# Side-chain swaps in a nanobody against a Clostridioides AAA family ATPase

The target was an AAA family ATPase from Clostridioides: MAKKFIAIWGSPNSGKTTLSIKIAREFSLNKENVLIIFCDYLCPVINTVLPYSKEHDKSIGNVLSSISLERETIFENLITIDKNKYIATLGYKQSENLYSYPEYSSERVVTFFNMLKKMDCFDYVIVDCSSYFLNDQLTTIALEMASDVIRTITPDPKSISYFDSSLHLLIDQAFDISKHRPVLSIVRESDAINDIEEVYNIKNEICYLEEVREQFLCGELFSELVSKRKKIYNNQIKNIVSLISNQELKEKNRFFRKGKN

The starting nanobody, numbered sequentially rather than by an antibody scheme, was: EVQLVESGGGLVQPGRSLTLSCAASGFTSSSDAFGWYRQAPGKQRELVAAISSGETEMADSVKGRFTISRDNAKNSIYLQMNSLRPEDTALYYCAKSNIGMLKPKSEDLFQYWGQGTQVTVSS

Structure prediction before any mutation:
């Protein structure tokens, strides 16, 4: 069985895809097999994060719409990472949208995630959720079934508005918000973060790093960081990984704080 | 349409060496994963070694004694077995996965299997 089934969920453009990939890389450094599921059907990311892949027929849509949901169908649609032999991916391909596949039931998604949990070949399953909570069954079911939810929040009014509108929808005990781990994402030195961190009880941040943005633009998010500031960013990712491995957290060290500790 | 044929098994004395070969026919990619599995009588089949793109993974029980390699030009995978012990006695299977992952904890990553070659280590 998978050690952890993890959901990455948060406001639009909060770095969910980037964080999903960086967490998977950390697990891969321990030679652990990771499956990343990219849920977004309005903004499919496979061709963005793997622009040189020749796997043009592979899609999570083929899996979810199949007549019989079988292990072989999942494997036929996995896309692997040439530079990292411990990570496989599953997601919608470019040009796909809500209407590219027949509708599928919530029971199909539950069956699919249960199959992934029972497969011995993956140590971790990471679900890169969409922000379309009410309209995305993959995201909704992932939030119910995950052992841990990393909640990405950006220090801007639009992210605050998203959570003010969305969090009350998680009142149902099936979501069990006690498994949520809030993370302040894409934090720049100039951001005013104290109030946001207090309101949302945020103890972990991920700094903005230009190299990471460049990786995203060039389809290199799976690659190692090389800039001088990589140590701070990598340590922040390691701290987030320790949240889901039940290790004791290092004392919080805010990357860009001035005059306050 | 991928077929895997193992060879090189046999009866050997403890402490001796043996090389297993796996000839793959059909299309393969350098990023595919190949593995050697073994099944002793009455035991579950277990991973021995895996290789993908020159990176390798070895079971703890064989580290330092066995080596896996691949010759892309010959489309062949080898298992060099040194310092053989009676507990290495098993039917050895070659397996291929289109999924280039190195640490297959279970067989479910592997879609293609050979028929196996018997290795017997006894005095």
């Amino acid at each position: 069985m998978a050690k952890k089934f993890i959901a990455i969920w948060g406001s639009p453009n909060s770095g969910k895809t980037t964080l999903s990939i960086k967490i998977a890389r950390e697990f891969s450094l321990n030679k652990e097999n990771v499956l990343i599921i990219f849920c977004d059907y309005l903004c499919p990311v496979i061709n963005t994060v793997l622009p040189y892949s020749k796997e043009h027929d592979k899609s999570i849509g083929n899996v979810l719409s199949s007549i019989s949901l079988e292990r072989e169908t999942i494997f036929e649609n996995l896309i692997t990472i040439d530079k990292n032999k411990y990570i496989a991916t599953l997601g919608y391909k470019q040009s796909e949208n809500l209407y590219s596949y027949p509708e599928y039931s919530s029971e199909r998604v539950v069956t699919f995630f249960n199959m992934l949990k029972k497969m011995d070949c993956f140590d971790y399953v990471i679900v890169d959720c969409s922000s379309y909570f009410l309209n995305d069954q993959l995201t909704t079911i992932a939030l119910e079934m995950a052992s841990d939810v990393i909640r990405t929040i950006t220090p801007d009014p639009k992210s605050i508005s998203y959570f003010d509108s969305s969090l009350h929808l998680l009142i149902d005990q099936a979501f069990d918000i006690s498994k949520h781990r809030p993370v302040l994402s894409i934090v720049r030195e100039s951001d005013a973060i104290n109030d946001i961190e207090e309101v949302y009880n945020i103890k972990n941040e991920i700094c903005y790093l230009e190299e990471v943005r460049e990786q995203f633009l060039c389809g290199e998010l799976f690659s190692e960081l090389v800039s001088k500031r990589k140590k701070i960013y990598n340590n922040q990712i390691k701290n987030i990984v320790s949240l889901i491995s039940n290790q004791e957290l290092k004392e919080k060290n805010r990357f860009f704080r001035k005059g306050k500790n | 349409e991928v077929q895997l044929v193992e060879s090189g098994g046999g009866l050997v004395q403890p402490g001796r060496s043996l090389t297993l070969s796996c000839a793959a026919s059909g299309f393969t990619s350098s990023s595919d994963a190949f593995g050697w599995y073994r099944q002793a009588p009455g035991k579950q089949r277990e991973l021995v070694a895996a290789i993908s793109s020159g990176e390798t993974e070895m079971a703890d029980s064989v580290k330092g004694r066995f080596t896996i390699s691949r010759d892309n030009a010959k489309n062949s995978i080898y298992l060099q077995m040194n310092s053989l012990r009676p507990e290495d006695t098993a039917l050895y299977y070659c397996a291929k996965s289109n999924i280039g992952m190195l640490k297959p904890k279970s067989e479910d990553l592997f879609q293609y299997w050979g028929q196996g070659t018997q290795v017997t280590v006894s005095s």

Every structure and binding effect described here was computed, not measured.

## G54->E + G100->P + S106->G

The first variant, G54->E + G100->P + S106->G, was predicted to bind more tightly than the starting nanobody. In the binder's CDR3 loop, P100 settled against target T80, which glycine had only grazed, while G106 loosened the contact with target D120. E54, in CDR2, found no lasting partner, though its neighbor E55 gained bonds to target K31 and Y86. Proline may have stiffened the loop, but no swap was tested alone. All three entered the working design.

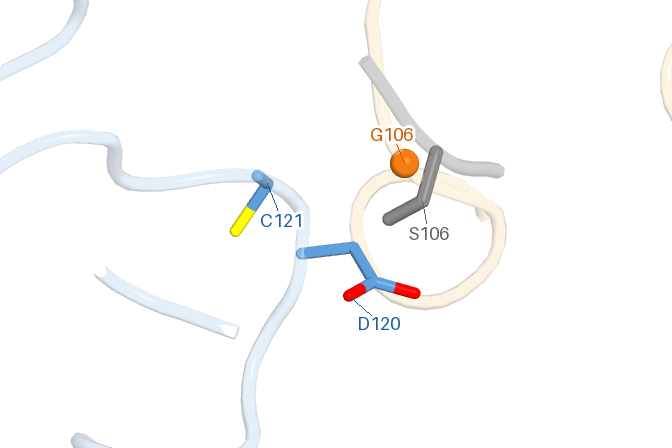
The S106->G swap, with the old residue in gray, the new one in orange, and target D120 and C121 in blue. Each close-up shows one of several predicted models, with close polar atoms joined by dashes; the text goes by what most predictions agree on, which may be fewer bonds.

## M101->L

Computed binding went up with M101->L in CDR3. Leucine kept methionine's contacts with target N33 and Y86 and also reached F122. Its branched, less flexible side chain may have fitted this partly hydrophobic site better. The swap was kept.

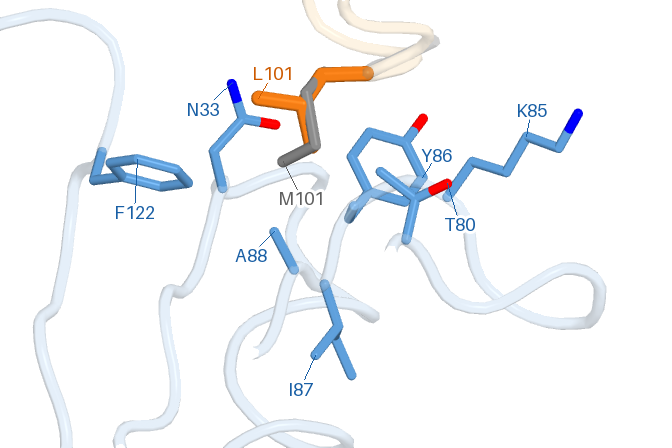
M101->L among target residues including N33, Y86 and F122.

## L102->G

The calculation favored L102->G. Glycine gave up leucine's packing against target K85 and Y86 but preserved the hydrogen bond between the CDR3 and K85 backbones. Binder E54 now lay against both target residues, suggesting that removing the side chain made room for CDR2. Although binder E55 lost its salt bridge to target K31, G102 joined the working design.

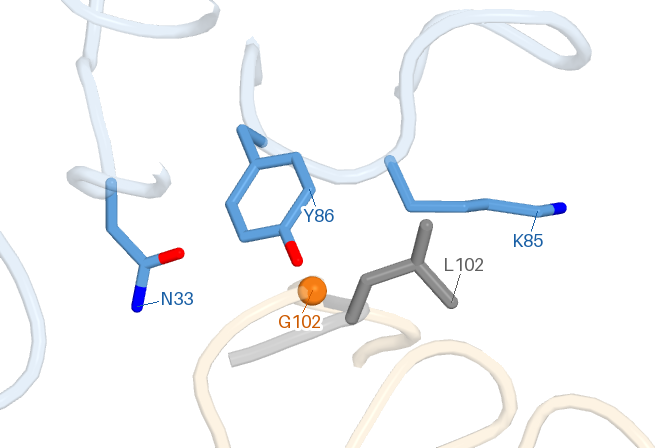
L102->G beside target N33, K85 and Y86.

## P100->S + L101->I

Together, P100->S + L101->I were predicted to be neutral. Serine only brushed target T80, where proline had rested, and isoleucine kept target N33 but lost C121 and F122. These sparser contacts did not explain the unchanged outcome. The working design retained P100 and L101.

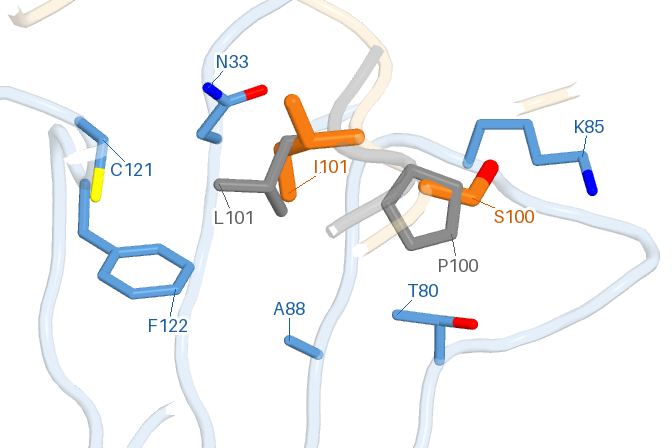
P100->S + L101->I with target residues including N33, T80, C121 and F122.

## E55->D + I99->T + L109->F

The combination E55->D + I99->T + L109->F was predicted to weaken binding. Each position kept its target partner: Y86, F75 and C121, respectively. However, binder D108 lost its hold on target C121 and its backbone hydrogen bond to R71. A bulkier neighbor may have displaced D108, or polar threonine may have suited the F75 ring less well than isoleucine. None was kept.

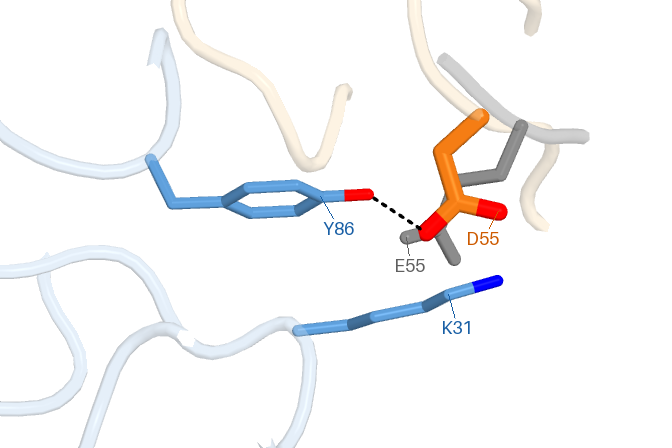
E55->D next to target K31 and Y86.

## S53->D + E54->D + D108->E

With S53->D + E54->D + D108->E, computed binding went down. In CDR2, D53 formed a salt bridge to target K85, but the shorter D54 lost touch with K85 and Y86. In CDR3, E108 reached target F75 and dropped the backbone hydrogen bond to R71, while binder Q111 left F75. A new charge pair was not enough to carry this variant, which was set aside.

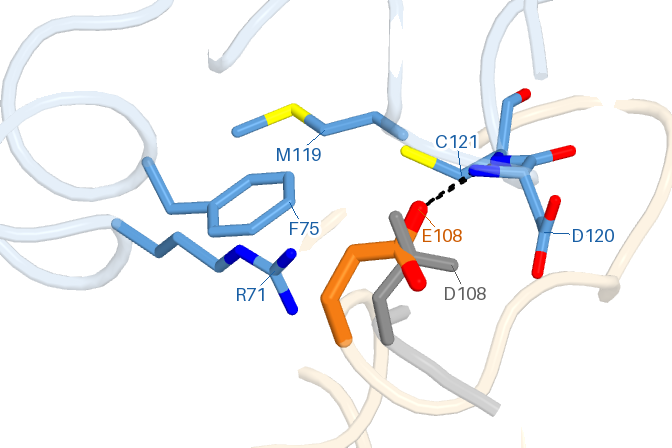
D108->E amid target R71, F75, M119, D120 and C121.

## E107->S

E107->S left predicted binding essentially unchanged. Glutamate had lacked a consistent partner, whereas serine hydrogen-bonded to target D120. Next door, binder D108 gained a salt bridge to target R71 but lost its backbone bond to that residue, its bond to C121 and its contact with M119. Gains and losses may have canceled, and E107 stayed.

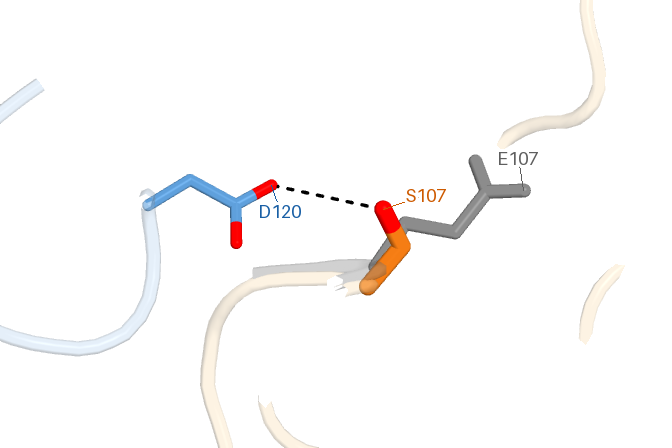
E107->S alongside target D120.

## E54->D + L101->F

The calculation strongly disfavored E54->D + L101->F. Aspartate only skimmed target K85 and Y86, where glutamate had rested. Phenylalanine kept target N33 and F122 and exchanged C121 for Y86 and A88, while binder D108 loosened from target R71 and D120. The large ring may have shifted CDR3, though its effect could not be separated from that of D54. Both swaps were dropped.

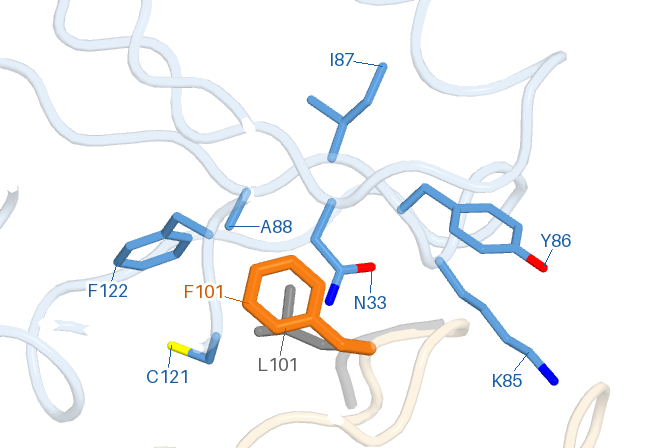
L101->F surrounded by target residues including N33, Y86, A88 and F122.

## K103->P

The K103->P variant was predicted to bind much more weakly. Local contacts offered little explanation, since proline still touched target K31 and Y86 and kept the backbone hydrogen bond to N33. Elsewhere, binder E54 and E55 no longer nestled against Y86. Proline restricts backbone geometry, so it may have altered how CDR3 and CDR2 shared that tyrosine. Lysine was retained.

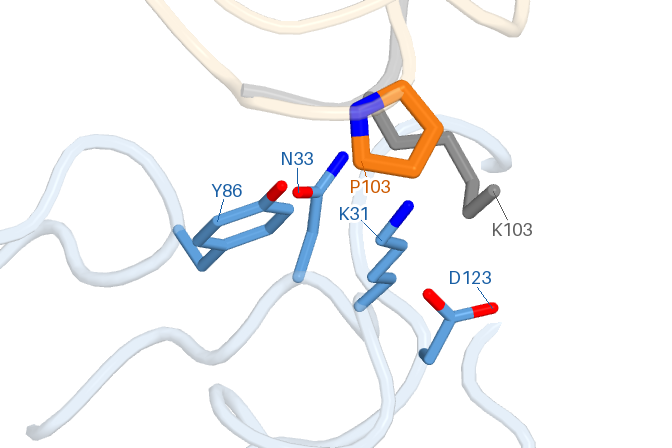
K103->P near target K31, N33, Y86 and D123.

## E55->V + D108->K

E55->V + D108->K was predicted to be deleterious. Valine touched target K31 but could not replace glutamate's hydrogen bond to Y86. Lysine removed the like-charge pairing with target D120, yet lost aspartate's contacts with M119 and C121. A short side chain that accepts backbone hydrogen bonds may matter more here than opposite charge, although either swap could have caused the decline. Neither was adopted.

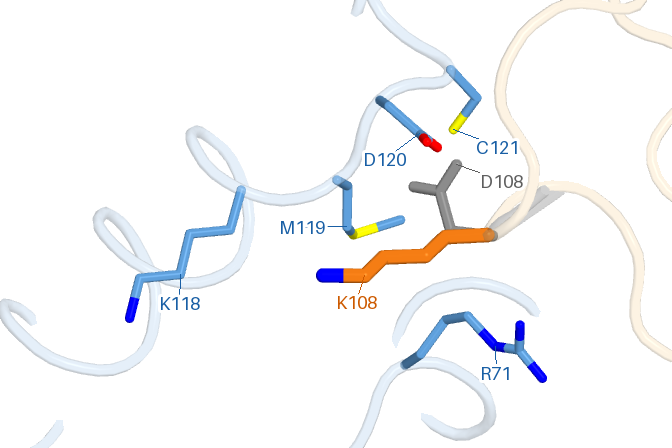
D108->K with target R71 and the stretch from K118 to C121.

## K103->T + K105->Y

Computed binding fell sharply with K103->T + K105->Y. Threonine lost lysine's contact with target K31 and the backbone bond to N33, and scarcely reached Y86. Uncharged tyrosine forfeited the salt bridge to target D123. The lysines' length and charge probably served this surface, and both remained in the working design.

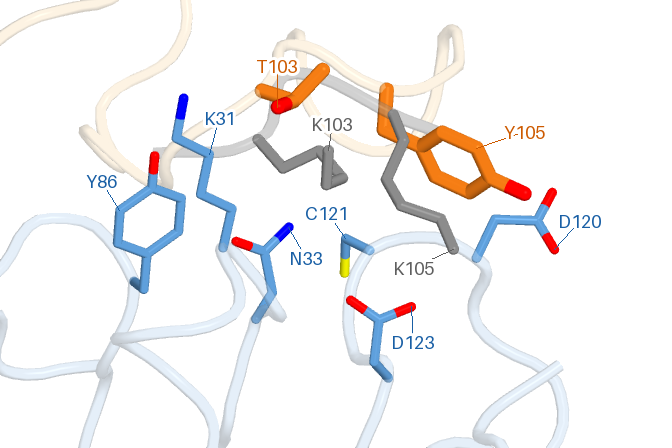
K103->T + K105->Y facing target residues including K31, N33, Y86 and D123.

## G102->W

G102->W was predicted to weaken binding greatly. Tryptophan kept the backbone bond to target K85, added one to N33, and lay against K85 and Y86. Meanwhile, binder E54 and E55 lost their packing against Y86, and binder L101 left target C121. As with the earlier leucine, bulk here appeared to compete with CDR2 for the same surface. Glycine stayed.

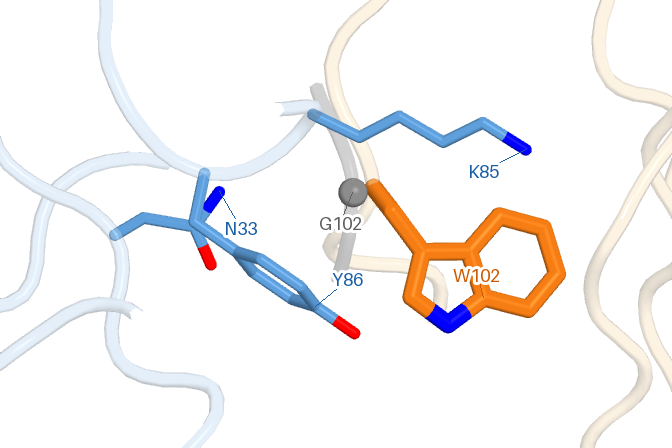
G102->W beside target N33, K85 and Y86.

## E54->D + E55->L

The CDR2 pair E54->D + E55->L was disfavored by the calculation. D54 still met target Y86 but no longer reached K85. L55 leaned on target K31 and Y86 without glutamate's hydrogen bond to the tyrosine. Shorter reach, lost polarity or both may have been responsible, and the glutamates were kept.

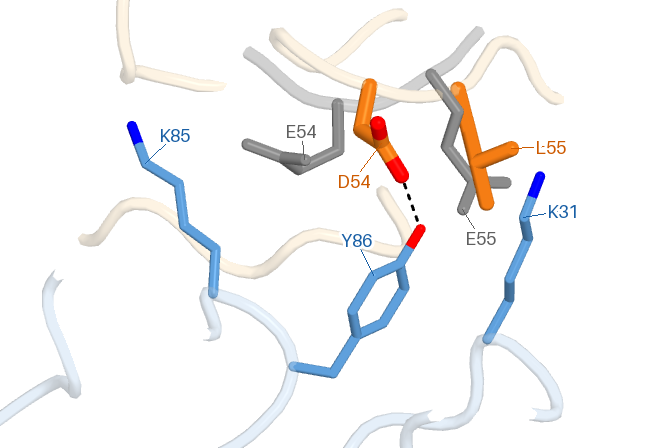
E54->D + E55->L next to target K31, K85 and Y86.

## N98->A + Q111->L

N98->A + Q111->L was predicted to strengthen binding. Alanine met target F75, whereas asparagine had made no persistent contact. Leucine kept glutamine's contact with F75 and added target E72. Binder I99 also reached target T80, and S31 in CDR1 hydrogen-bonded to target K85. Replacing polar amides with hydrocarbon side chains plausibly suited the F75 ring. Both CDR3 swaps were carried forward.

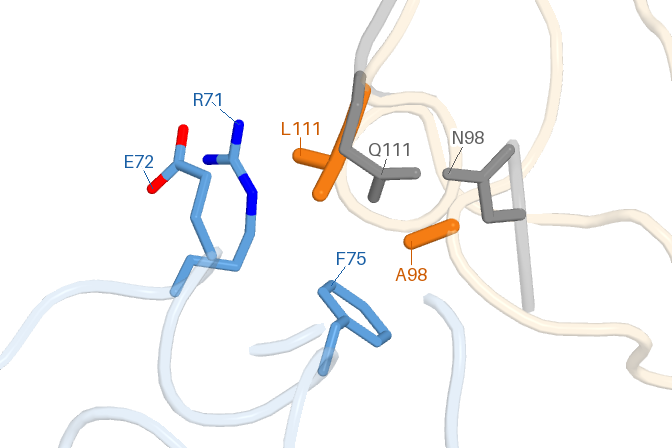
N98->A + Q111->L near target R71, E72 and F75.

## The final design and what the target wants

The best design combined G54->E + N98->A + G100->P + M101->L + L102->G + S106->G + Q111->L and was predicted to bind far more tightly than the start, with a confidently modelled interface.

Its sequence was: EVQLVESGGGLVQPGRSLTLSCAASGFTSSSDAFGWYRQAPGKQRELVAAISSEETEMADSVKGRFTISRDNAKNSIYLQMNSLRPEDTALYYCAKSAIPLGKPKGEDLFLYWGQGTQVTVSS

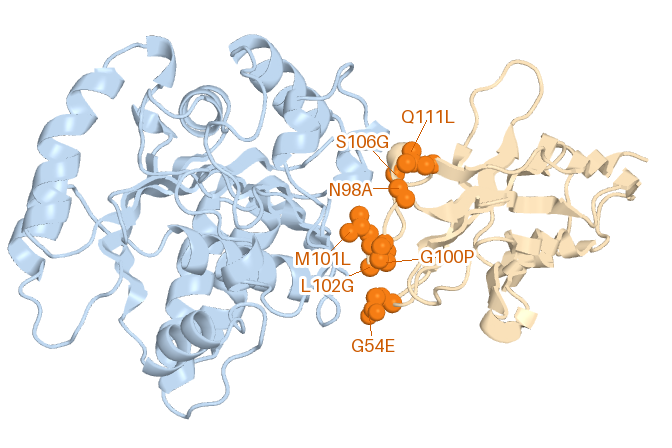
The final complex, with the target in pale blue, the binder in pale orange, and side chains that differ from the start as orange spheres.

The predictions favored an interface carried mainly by CDR3. Nonpolar binder residues A98, I99, P100 and L111 covered target F75 and T80, and a medium-sized aliphatic residue at 101 sat by target N33 and F122. Glycine was preferred at 102, where the backbone bonded to target K85.

Around these, the calculation preferred long, charged binder side chains: glutamates at 54 and 55 by target K85 and Y86, lysine at 103 along target K31 and Y86, and lysine at 105 opposite target D123. A short aspartate at 108 engaged the target backbone at D120 and C121.

The clearest things to avoid were bulk at binder position 102 and proline at 103, each tested alone. An aromatic ring at 101, shorter acids or hydrophobic replacements for the CDR2 glutamates, and changes to K105 or D108 were also disfavored, but only alongside other swaps, so those cautions were less certain.